Side-chain replacements in an antibody Fv against a YchJ-like domain

The starting design was an antibody Fv set against a YchJ-like middle NTF2-like domain-containing protein from Cyanobacteriota.

Target: MPGGFANATASDQQPCPCGGGCYGRCCAPMHRGERQALTAEQLMRSRYSAFVRGEVDYLLATHPEPGLGVVRRRRELQRSCRQLRWLGLTIREVRAGGPQDLEGIVRFEARHQGGVLRETSLFQRRDGRSDGAWLYIRALEEPFE

Starting Fv: VH: QVQLVQSGAEVKKPGSSVKVSCKASGGSIINFAISWVRQAPGQGLEWMGWILPILVTRNYAQKFQGRVIITADESSNTAYMELNSLKSEDTAVYYCAKDPGYDSGGVLDSSPSHLDIWGQGTMVTVSS VL: DIVLTQTPLSLPVSLGDQASISCRSSQSSSSSSGNSRLHWYLQKPGQSPKLLIYKASNRASGVPDRFSGSGSGTDFTLKISRVEAEDLGVYFCSQASRDVTFTFGAGTKLELK

A model of the two together, with the target as the first chain:
């Protein structure tokens, strides 16, 4: 009984890189395609964990860039995930982006070995539909008052 | 100090594409952002877009959406701007310019701010 | 799009004059944290633009103290206390928008009378 599943559950019991508890109950279901992020913040956290874990297909699927070739985008993301060691995520502010919203804004700081990356991120529903998947759209300037 | 050196002048026909390179030295492009700005003869400056290589994110001015592709190759420390479907009004000098990167305080904002180092410019002439 | 209106478009001077250039934005350049998103550049004839002032009032490295920037909200000013020959050229202001786009003013040409 234990021997057949030990490798499948080991990473699930580790802390989630985003700080949201164990990986198996936090970001893993989204990385495995078992569910979609319910909020903009959850999408942001799952994308951070995807950068930490090298979940490149998840990063591609959650940030569409029409007009760019997928081979180039994959290569760029694979390289980015290998170059950086992320040390933690702090969510500073969340505006909207709830289960019923069409748009959300998340301001965060992501620490890595060379410094801190700061971003205010825009998230929107696919096709503007309330049942659409949350997607990362682009960075914004620091939040207005 | 970071320096940006661009590829040479190009003459293009309408309907074709151009790809301008911008090679960084004195620092890795993963540590800062690169913007592209153009200037038609006798005219002012027009921002086209940028790339933040650390997260592989980019954004374009609405005017160029669908025609411009900005990329970076960390292995060659080079950024690129490709402009498609060229017209005569695309005749301009094209500049790459650096947005400040990580400094001694170790913080990088992932949004465009100011452009502290500029390339020498690349003249692109579009004529039949 | 943000519109940046520079005045004057041409500024004739004598060497040693004080010069003042205005940039007015259609959108506030200040964030809730107090950061200004307005910057100034000089393009000398035949050269690439160079950063002079960032975030309204901060001089870039190597910029002489005769250059100063001021303003907030929608109204910004670049001043040169004593114009020198190397200051001649076209001055541009720029502003980053909330949507992470840049806009440049049309430019102010500082030239000899």
């Amino acid at each position: 009984m234990p021997g057949g599943f030990a490798n499948a559950t080991a990473s699930d019991q580790q802390p989630c890189p985003c700080g949201g508890g164990c990986y198996g109950r936090c970001c893993a279901p989204m990385h495995r395609g078992e569910r979609q992020a319910l909020t903009a913040e959850q999408l942001m956290r799952s994308r951070y964990s995807a950068f930490v874990r090298g979940e490149v297909d998840y990063l591609l699927a959650t940030h569409p860039e029409p007009g760019l070739g997928v081979v180039r985008r994959r290569r760029e993301l694979q390289r980015s995930c290998r170059q950086l060691r992320w040390l933690g995520l702090t969510i500073r502010e969340v505006r909207a982006g709830g289960p019923q919203d069409l748009e959300g804004i998340v301001r965060f700081e992501a620490r890595h070995q060379g410094g801190v990356l700061r971003e205010t991120s825009l998230f929107q529903r696919r096709d503007g539909r309330s049942d659409g998947a949350w997607l990362y759209i682009r960075a914004l300037e620091e939040p207005f008052e | 100090q970071v320096q940006l050196v661009q590829s040479g002048a190009e003459v293009k026909k309408p309907g074709s594409s151009v790809k301008v390179s911008c090679k960084a030295s004195g620092g890795s492009i993963i540590n800062f952002a690169i913007s592209w700005v153009r200037q038609a003869p006798g005219q002012g400056l027009e921002w086209m877009g940028w790339i933040l290589p650390i997260l592989v994110t980019r954004n374009y001015a609405q005017k160029f959406q669908g025609r411009v592709i900005i990329t970076a190759d960390e292995s060659s420390n080079t950024a690129y701007m490709e402009l498609n479907s060229l017209k005569s009004e695309d005749t301009a000098v094209y500049y790459c310019a650096k947005d400040p990167g990580y400094d001694s305080g170790g913080v990088l904002d992932s949004s465009p701010s100011h452009l502290d180092i500029w390339g020498q410019g690349t003249m692109v002439t579009v004529s039949s | 799009d943000i519109v940046l209106t520079q005045t004057p478009l041409s500024l004739p001077v004598s060497l040693g004059d004080q010069a003042s250039i205005s940039c007015r934005s259609s959108q506030s350049s200040s964030s809730s944290s107090g950061n200004s998103r307005l910057h100034w550049y000089l393009q000398k004839p035949g050269q690439s633009p160079k950063l002079l002032i960032y975030k309204a009032s901060n001089r870039a490295s190597g910029v002489p103290d005769r250059f100063s920037g001021s303003g907030s909200g929608t109204d910004f000013t670049l001043k040169i206390s004593r114009v020198e020959a190397e200051d001649l050229g076209v001055y541009f202001c720029s502003q980053a928008s909330r949507d992470v786009t840049f806009t440049f003013g049309a430019g102010t040409k500082l030239e000899l009378k």

Every structure and binding effect described here was predicted by computation, and none was measured. Numbering is sequential along each chain, not a standard antibody scheme. Binder residues are marked VH or VL, and unmarked residues are the target's.

CDR-H2 lay against the target's helix around E76 and S80 and reached a hydrophobic patch formed by F51, L84, W86 and L117. CDR-H3 ran alongside the strand from V116 to E119, pairing backbone to backbone. CDR-L3 met the stretch from R138 to F144, near the target's C-terminus.

1. VH I30P + VH R58E + VL D99S + VL V100T made the modelled interaction much weaker than in the starting design, with no reliable pose. VH R58, in CDR-H2, had formed salt bridges with E65 and E76, so a glutamate there would probably be repelled. VL D99 had paired with R138 and VL V100 had touched A139 and L140, while VH I30 had no steady partner. The damage could not be assigned to one replacement.

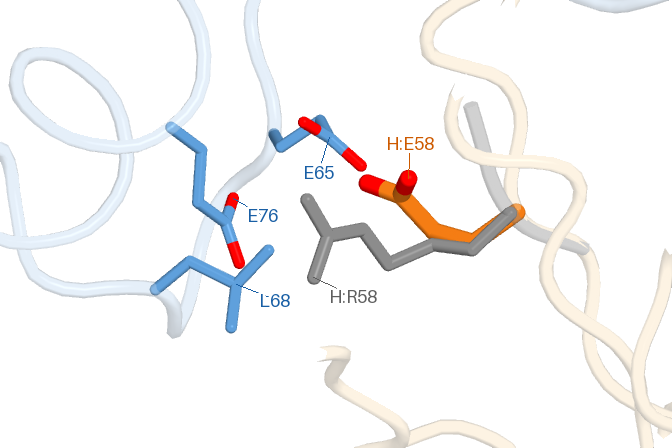
VH R58E overlaid on the earlier pose near E65, L68 and E76, with the old side chain gray, the new one orange and target residues blue. Throughout, dashed lines are the polar contacts of just the one model drawn; the text counts only contacts that most of the models share.

2. With VH D109Q + VL R98Y, the modelled interaction weakened sharply and the Fv could not be placed with confidence. Glutamine removed the CDR-H3 charge that had paired with R118. In CDR-L3, VL R98 had made a backbone hydrogen bond with E141 and rested on F144. Its positive charge may have suited that acidic tail better than a neutral ring.

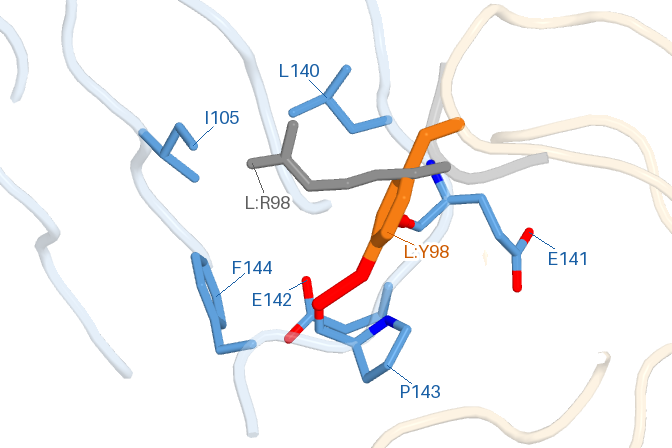
VL R98Y beside L140, E141, E142, P143 and F144.

3. VH I30F + VH R58K + VH D109N + VH S111R gave a far weaker modelled interaction and no dependable pose. Lysine kept the charge of VH R58 but lacked the broad guanidinium group that may have been needed to span E65 and E76. The variant also gave up the salt bridge to R118 and added bulk at VH 30 and VH 111, which had made little or no contact, so lysine was only one suspect.

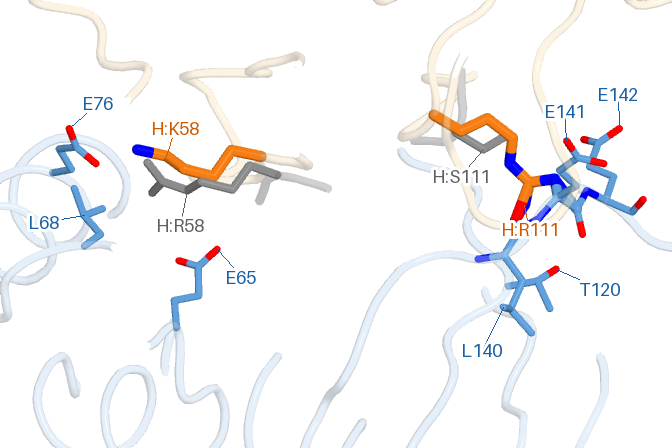
VH R58K and VH S111R with E65, L68, E76, L140 and E141.

4. The modelled interaction was also much weaker with VH R58M + VL N35P, for which no convincing pose emerged. Methionine could in principle lie against L68 as arginine had, but could not pair with the glutamates. VL N35 had no steady target contact, which pointed toward the lost charge, although proline might have distorted CDR-L1.

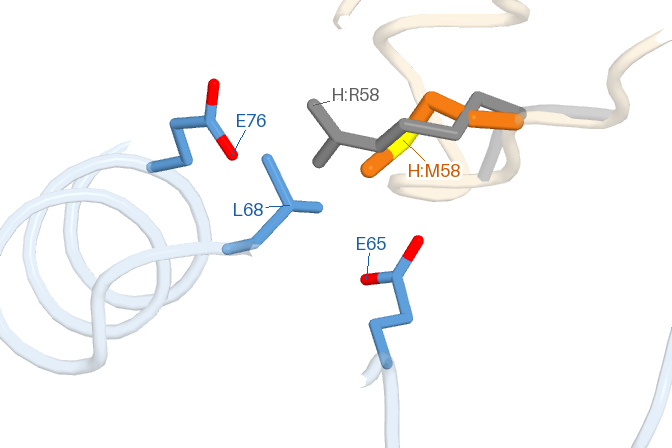
VH R58M overlaid on the earlier pose near E65, L68 and E76.

5. VH L108V + VL R98L greatly weakened the modelled interaction, leaving the pose unresolved. Both original residues had bonded through their backbones, VH L108 to V116 and R118, and VL R98 to E141. The new residues could in principle do the same, so the trouble may have lain in the side chains: valine had less reach toward L117, and leucine offered the acidic tail no charge.

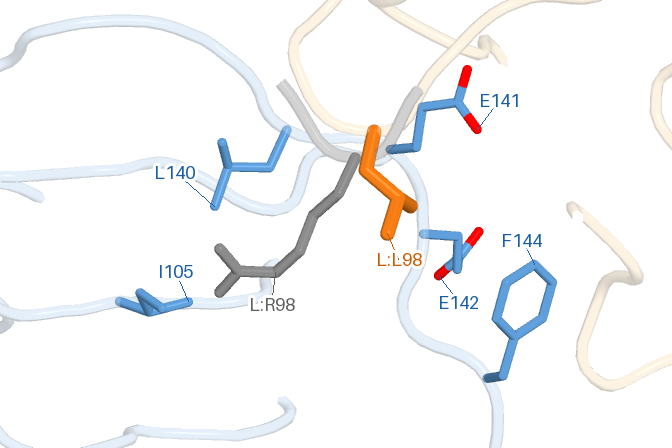
VL R98L beside L140, E141, E142 and F144.

6. For VH I54F + VH S110D, the modelled interaction fell steeply, and no trustworthy pose was found. VH I54 had fitted against L84, H112 and L117, where a ring may have been too bulky. VH S110 had hydrogen-bonded to E119 and the R118 backbone, and aspartate would put a negative charge beside that glutamate. Either could explain the result.

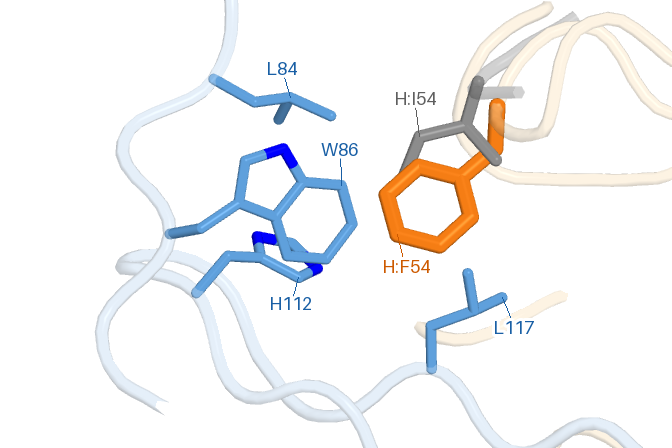
VH I54F overlaid on the earlier pose among L84, W86, H112 and L117.

7. VH L55F + VL G34S made the modelled interaction much stronger and became the running best. VH F55, in CDR-H2, kept leucine's contacts with F51, W86 and L117 and also reached F108. VL 34 had no steady contact before or after, so better filling of the aromatic patch was the likelier cause, though it was not isolated. The gain came despite losing the VL D99 salt bridge and a hydrogen bond from VH S110 to the R118 backbone.

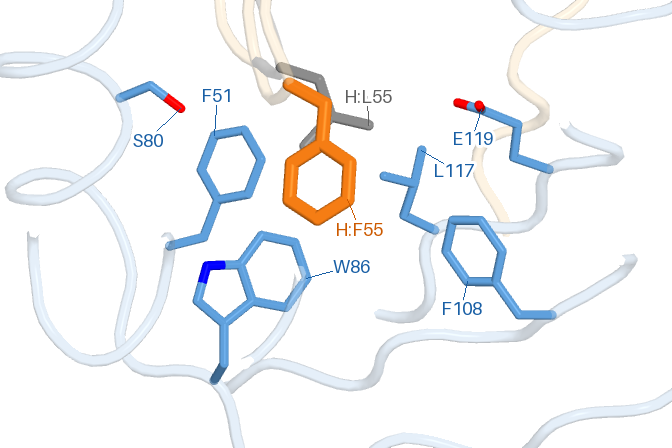
VH L55F with F51, W86, F108 and L117.

8. VH F55Y + VL N35Q left the modelled interaction weaker than in the running best. Tyrosine hydrogen-bonded to H112 and touched L84, but no longer met F51 or F108, suggesting that its hydroxyl drew the ring out of the nonpolar patch. Contacts of VH I54 with W86 and VH L108 with L117 also disappeared, as did a salt bridge from VH D73 to R79. VL 35 remained without a steady partner.

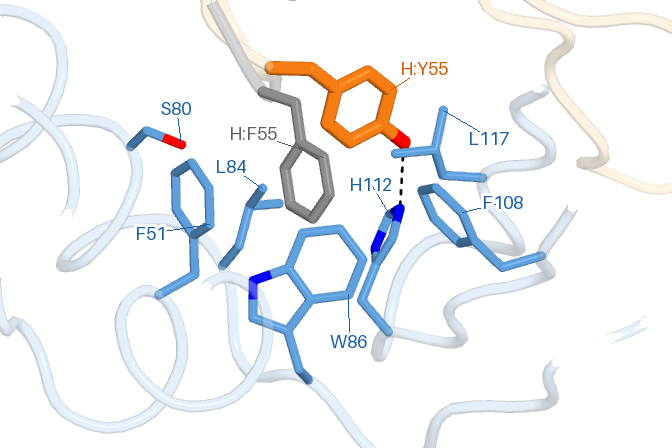
VH F55Y with F51, L84, W86, F108, H112 and L117.

9. The modelled interaction grew stronger with VH D109Y + VL V100S, and both were carried forward. In CDR-L3, valine had simply rested against R138 and L140, whereas serine hydrogen-bonded to the backbone of A139, L140 and E141. A small polar residue plausibly suited that exposed backbone, and the VL D99 salt bridge to R138 also returned. VH Y109 lay against R118 without aspartate's salt bridge, so that charge pair was dispensable here.

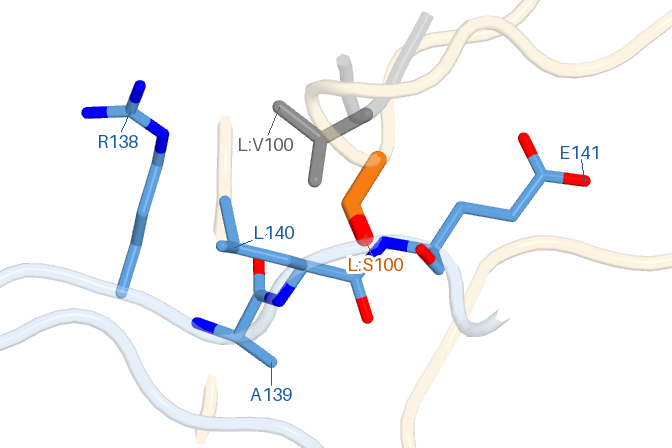
VL V100S beside R138, A139, L140 and E141.

10. VH I30N + VH I54L + VH T57L + VH Y109D strengthened the modelled interaction and became the running best. VH L57 settled against Y136, which threonine had only grazed, and VH D109 restored the salt bridge to R118. VH L54 kept the backbone hydrogen bond to S80 and leaned toward Q83 and L84, which VH 30 in CDR-H1 had largely vacated. VH F55 traded F51 and F108 for L84 and H112. The benefit could not be divided among the replacements.

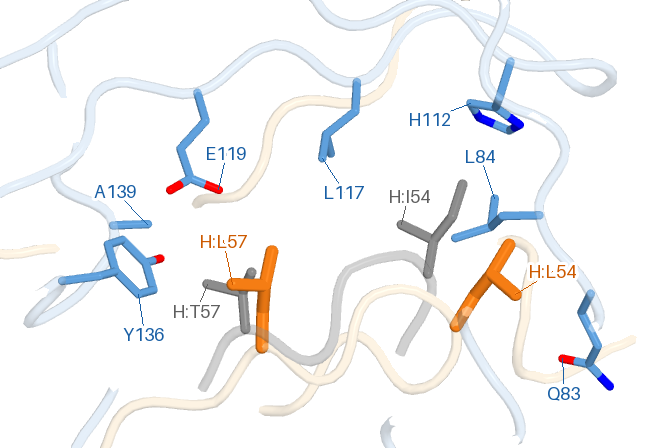
VH I54L and VH T57L with Q83, L84, H112, L117 and Y136.

11. After VH V56A + VL R98P, the modelled interaction was far weaker and no pose was credible. VH V56 had sat against E76 and L77 on the helix, and alanine would cover less of that surface. Proline has no backbone NH and restricts loop shape, so it may have disrupted the backbone pairing of VL 98 with E141, besides removing the charge.

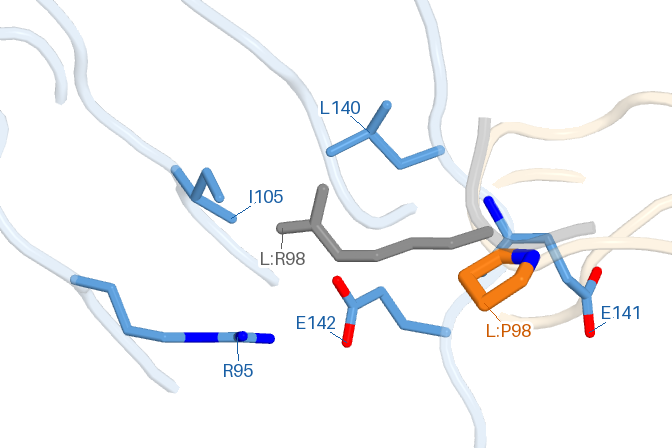
VL R98P overlaid on the earlier pose near L140, E141 and E142.

12. VH R58A + VH Y102F brought a large weakening of the modelled interaction, without a settled pose. Alanine could reach neither E65 nor E76, and phenylalanine lacked the hydroxyl with which VH Y102, in CDR-H3, had probably bonded to H112. The result matched the earlier replacements of VH R58, so it said little about the hydroxyl alone.

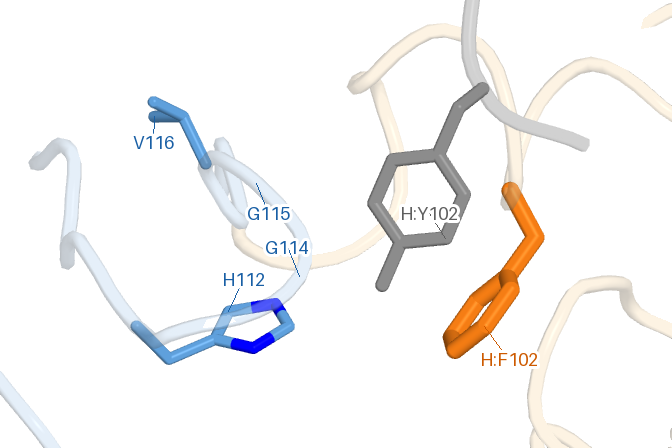
VH Y102F overlaid on the earlier pose near H112, G114, G115 and V116.

13. With VH F55W + VH L108F + VL R98F + VL S100I, the modelled interaction became much weaker. The pose shifted, and tryptophan touched F51, W86 and L117 but left L84 and H112. VH F108 and VL F98 kept their backbone bonds, while VL I100 swapped serine's hydrogen bonds for nonpolar contact, and VH S111 lost its bond to E141. The added bulk apparently did not make up for the lost polar contacts.

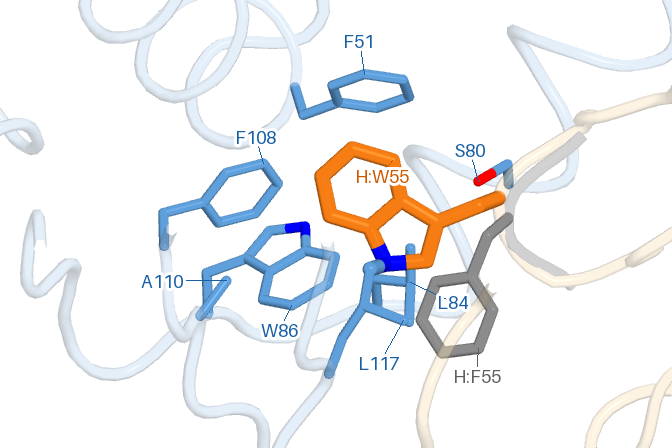
VH F55W with F51, L84, W86, F108 and L117.

14. VH L54K + VH N59I + VL R37N + VL D99Y weakened the modelled interaction. VH K54 kept the backbone bond to S80 but lost Q83, and VL N37, in CDR-L1, scarcely reached E141, where arginine had rested. VH Y102 also came away from H112 and G115. These losses seemingly outweighed the new contacts of VH I59 with A139 and VL Y99 with L140.

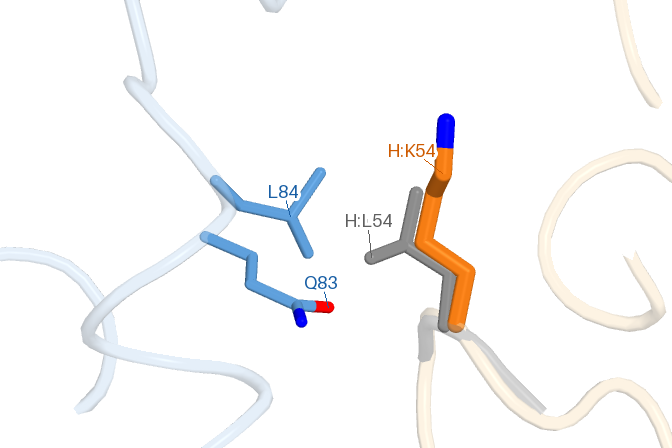
VH L54K beside Q83 and L84.

15. A much weaker modelled interaction followed VH F55W + VH S111K. The pose moved, and tryptophan kept only L84 from the patch that phenylalanine had covered, which suggested that it was too large to seat well. VH K111 lost serine's hydrogen bond to E141 and formed no salt bridge in its place, despite its complementary charge.

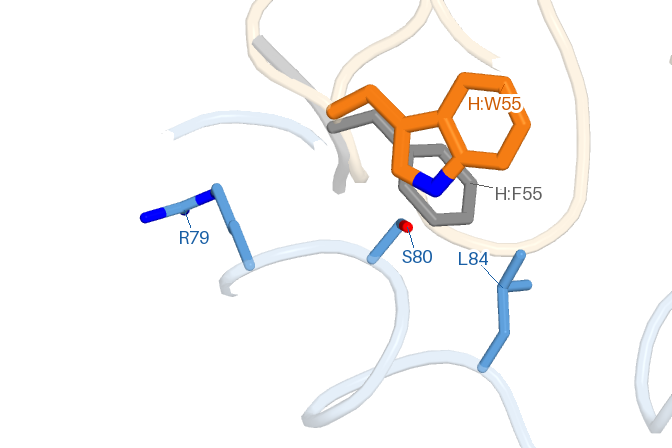
VH F55W near R79, S80 and L84, with the old binder overlaid on the new pose.

16. VH N30G + VH F55E + VH L57A + VH Y102N weakened the modelled interaction severely, and no reliable pose remained. Glutamate put a charge where a ring had met W86 and L117, alanine shortened the side chain facing Y136, and asparagine was probably too short to replace tyrosine at H112. VH N30 had only brushed Q83, making its replacement the least likely cause.

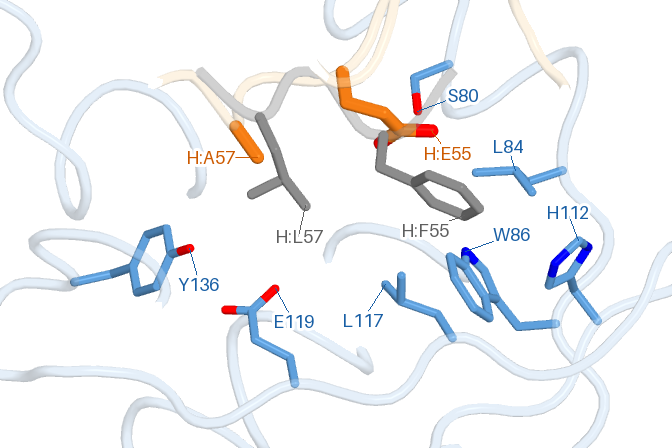
VH F55E and VH L57A overlaid on the earlier pose near L84, W86, H112, L117 and Y136.

The best design overall was variant 10, with a confidently predicted interface and a much stronger modelled interaction than the start. It carried VH I30N + VH I54L + VH L55F + VH T57L + VL G34S + VL V100S, with VH 109 back at aspartate.

Final Fv: VH: QVQLVQSGAEVKKPGSSVKVSCKASGGSINNFAISWVRQAPGQGLEWMGWILPLFVLRNYAQKFQGRVIITADESSNTAYMELNSLKSEDTAVYYCAKDPGYDSGGVLDSSPSHLDIWGQGTMVTVSS VL: DIVLTQTPLSLPVSLGDQASISCRSSQSSSSSSSNSRLHWYLQKPGQSPKLLIYKASNRASGVPDRFSGSGSGTDFTLKISRVEAEDLGVYFCSQASRDSTFTFGAGTKLELK

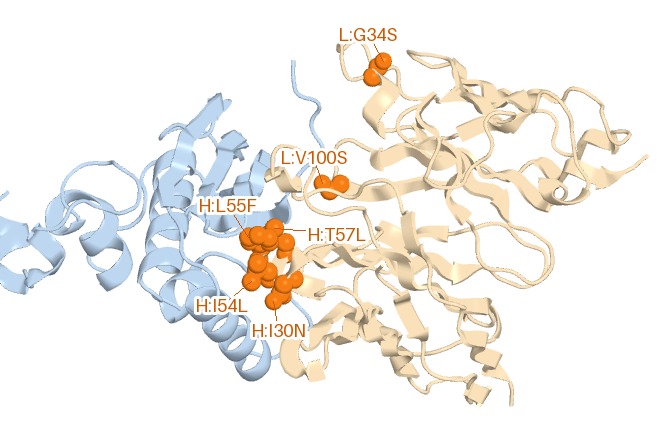
The final complex, with the target pale blue, the binder pale orange and side chains that differ from the start shown as orange spheres.

No replacement was tested alone, so the preferences are inferences. In CDR-H2, the predictions favored phenylalanine at VH 55 against W86 and L117, over leucine, tyrosine, tryptophan or glutamate. Around it they favored aliphatic side chains at VH 54, 56 and 57, and arginine at VH 58 between E65 and E76. In CDR-H3, they favored keeping the backbone pairing with V116 and R118, tyrosine at VH 102, and serines at VH 110 and 111, while VH 109 accepted aspartate or tyrosine. Near E141, they favored arginine at VL 98 and a small hydrogen-bonding serine at VL 100. The main things to avoid were replacing VH R58 or VL R98, putting excess bulk or charge into the hydrophobic patch, and exchanging the interface serines for larger or charged residues.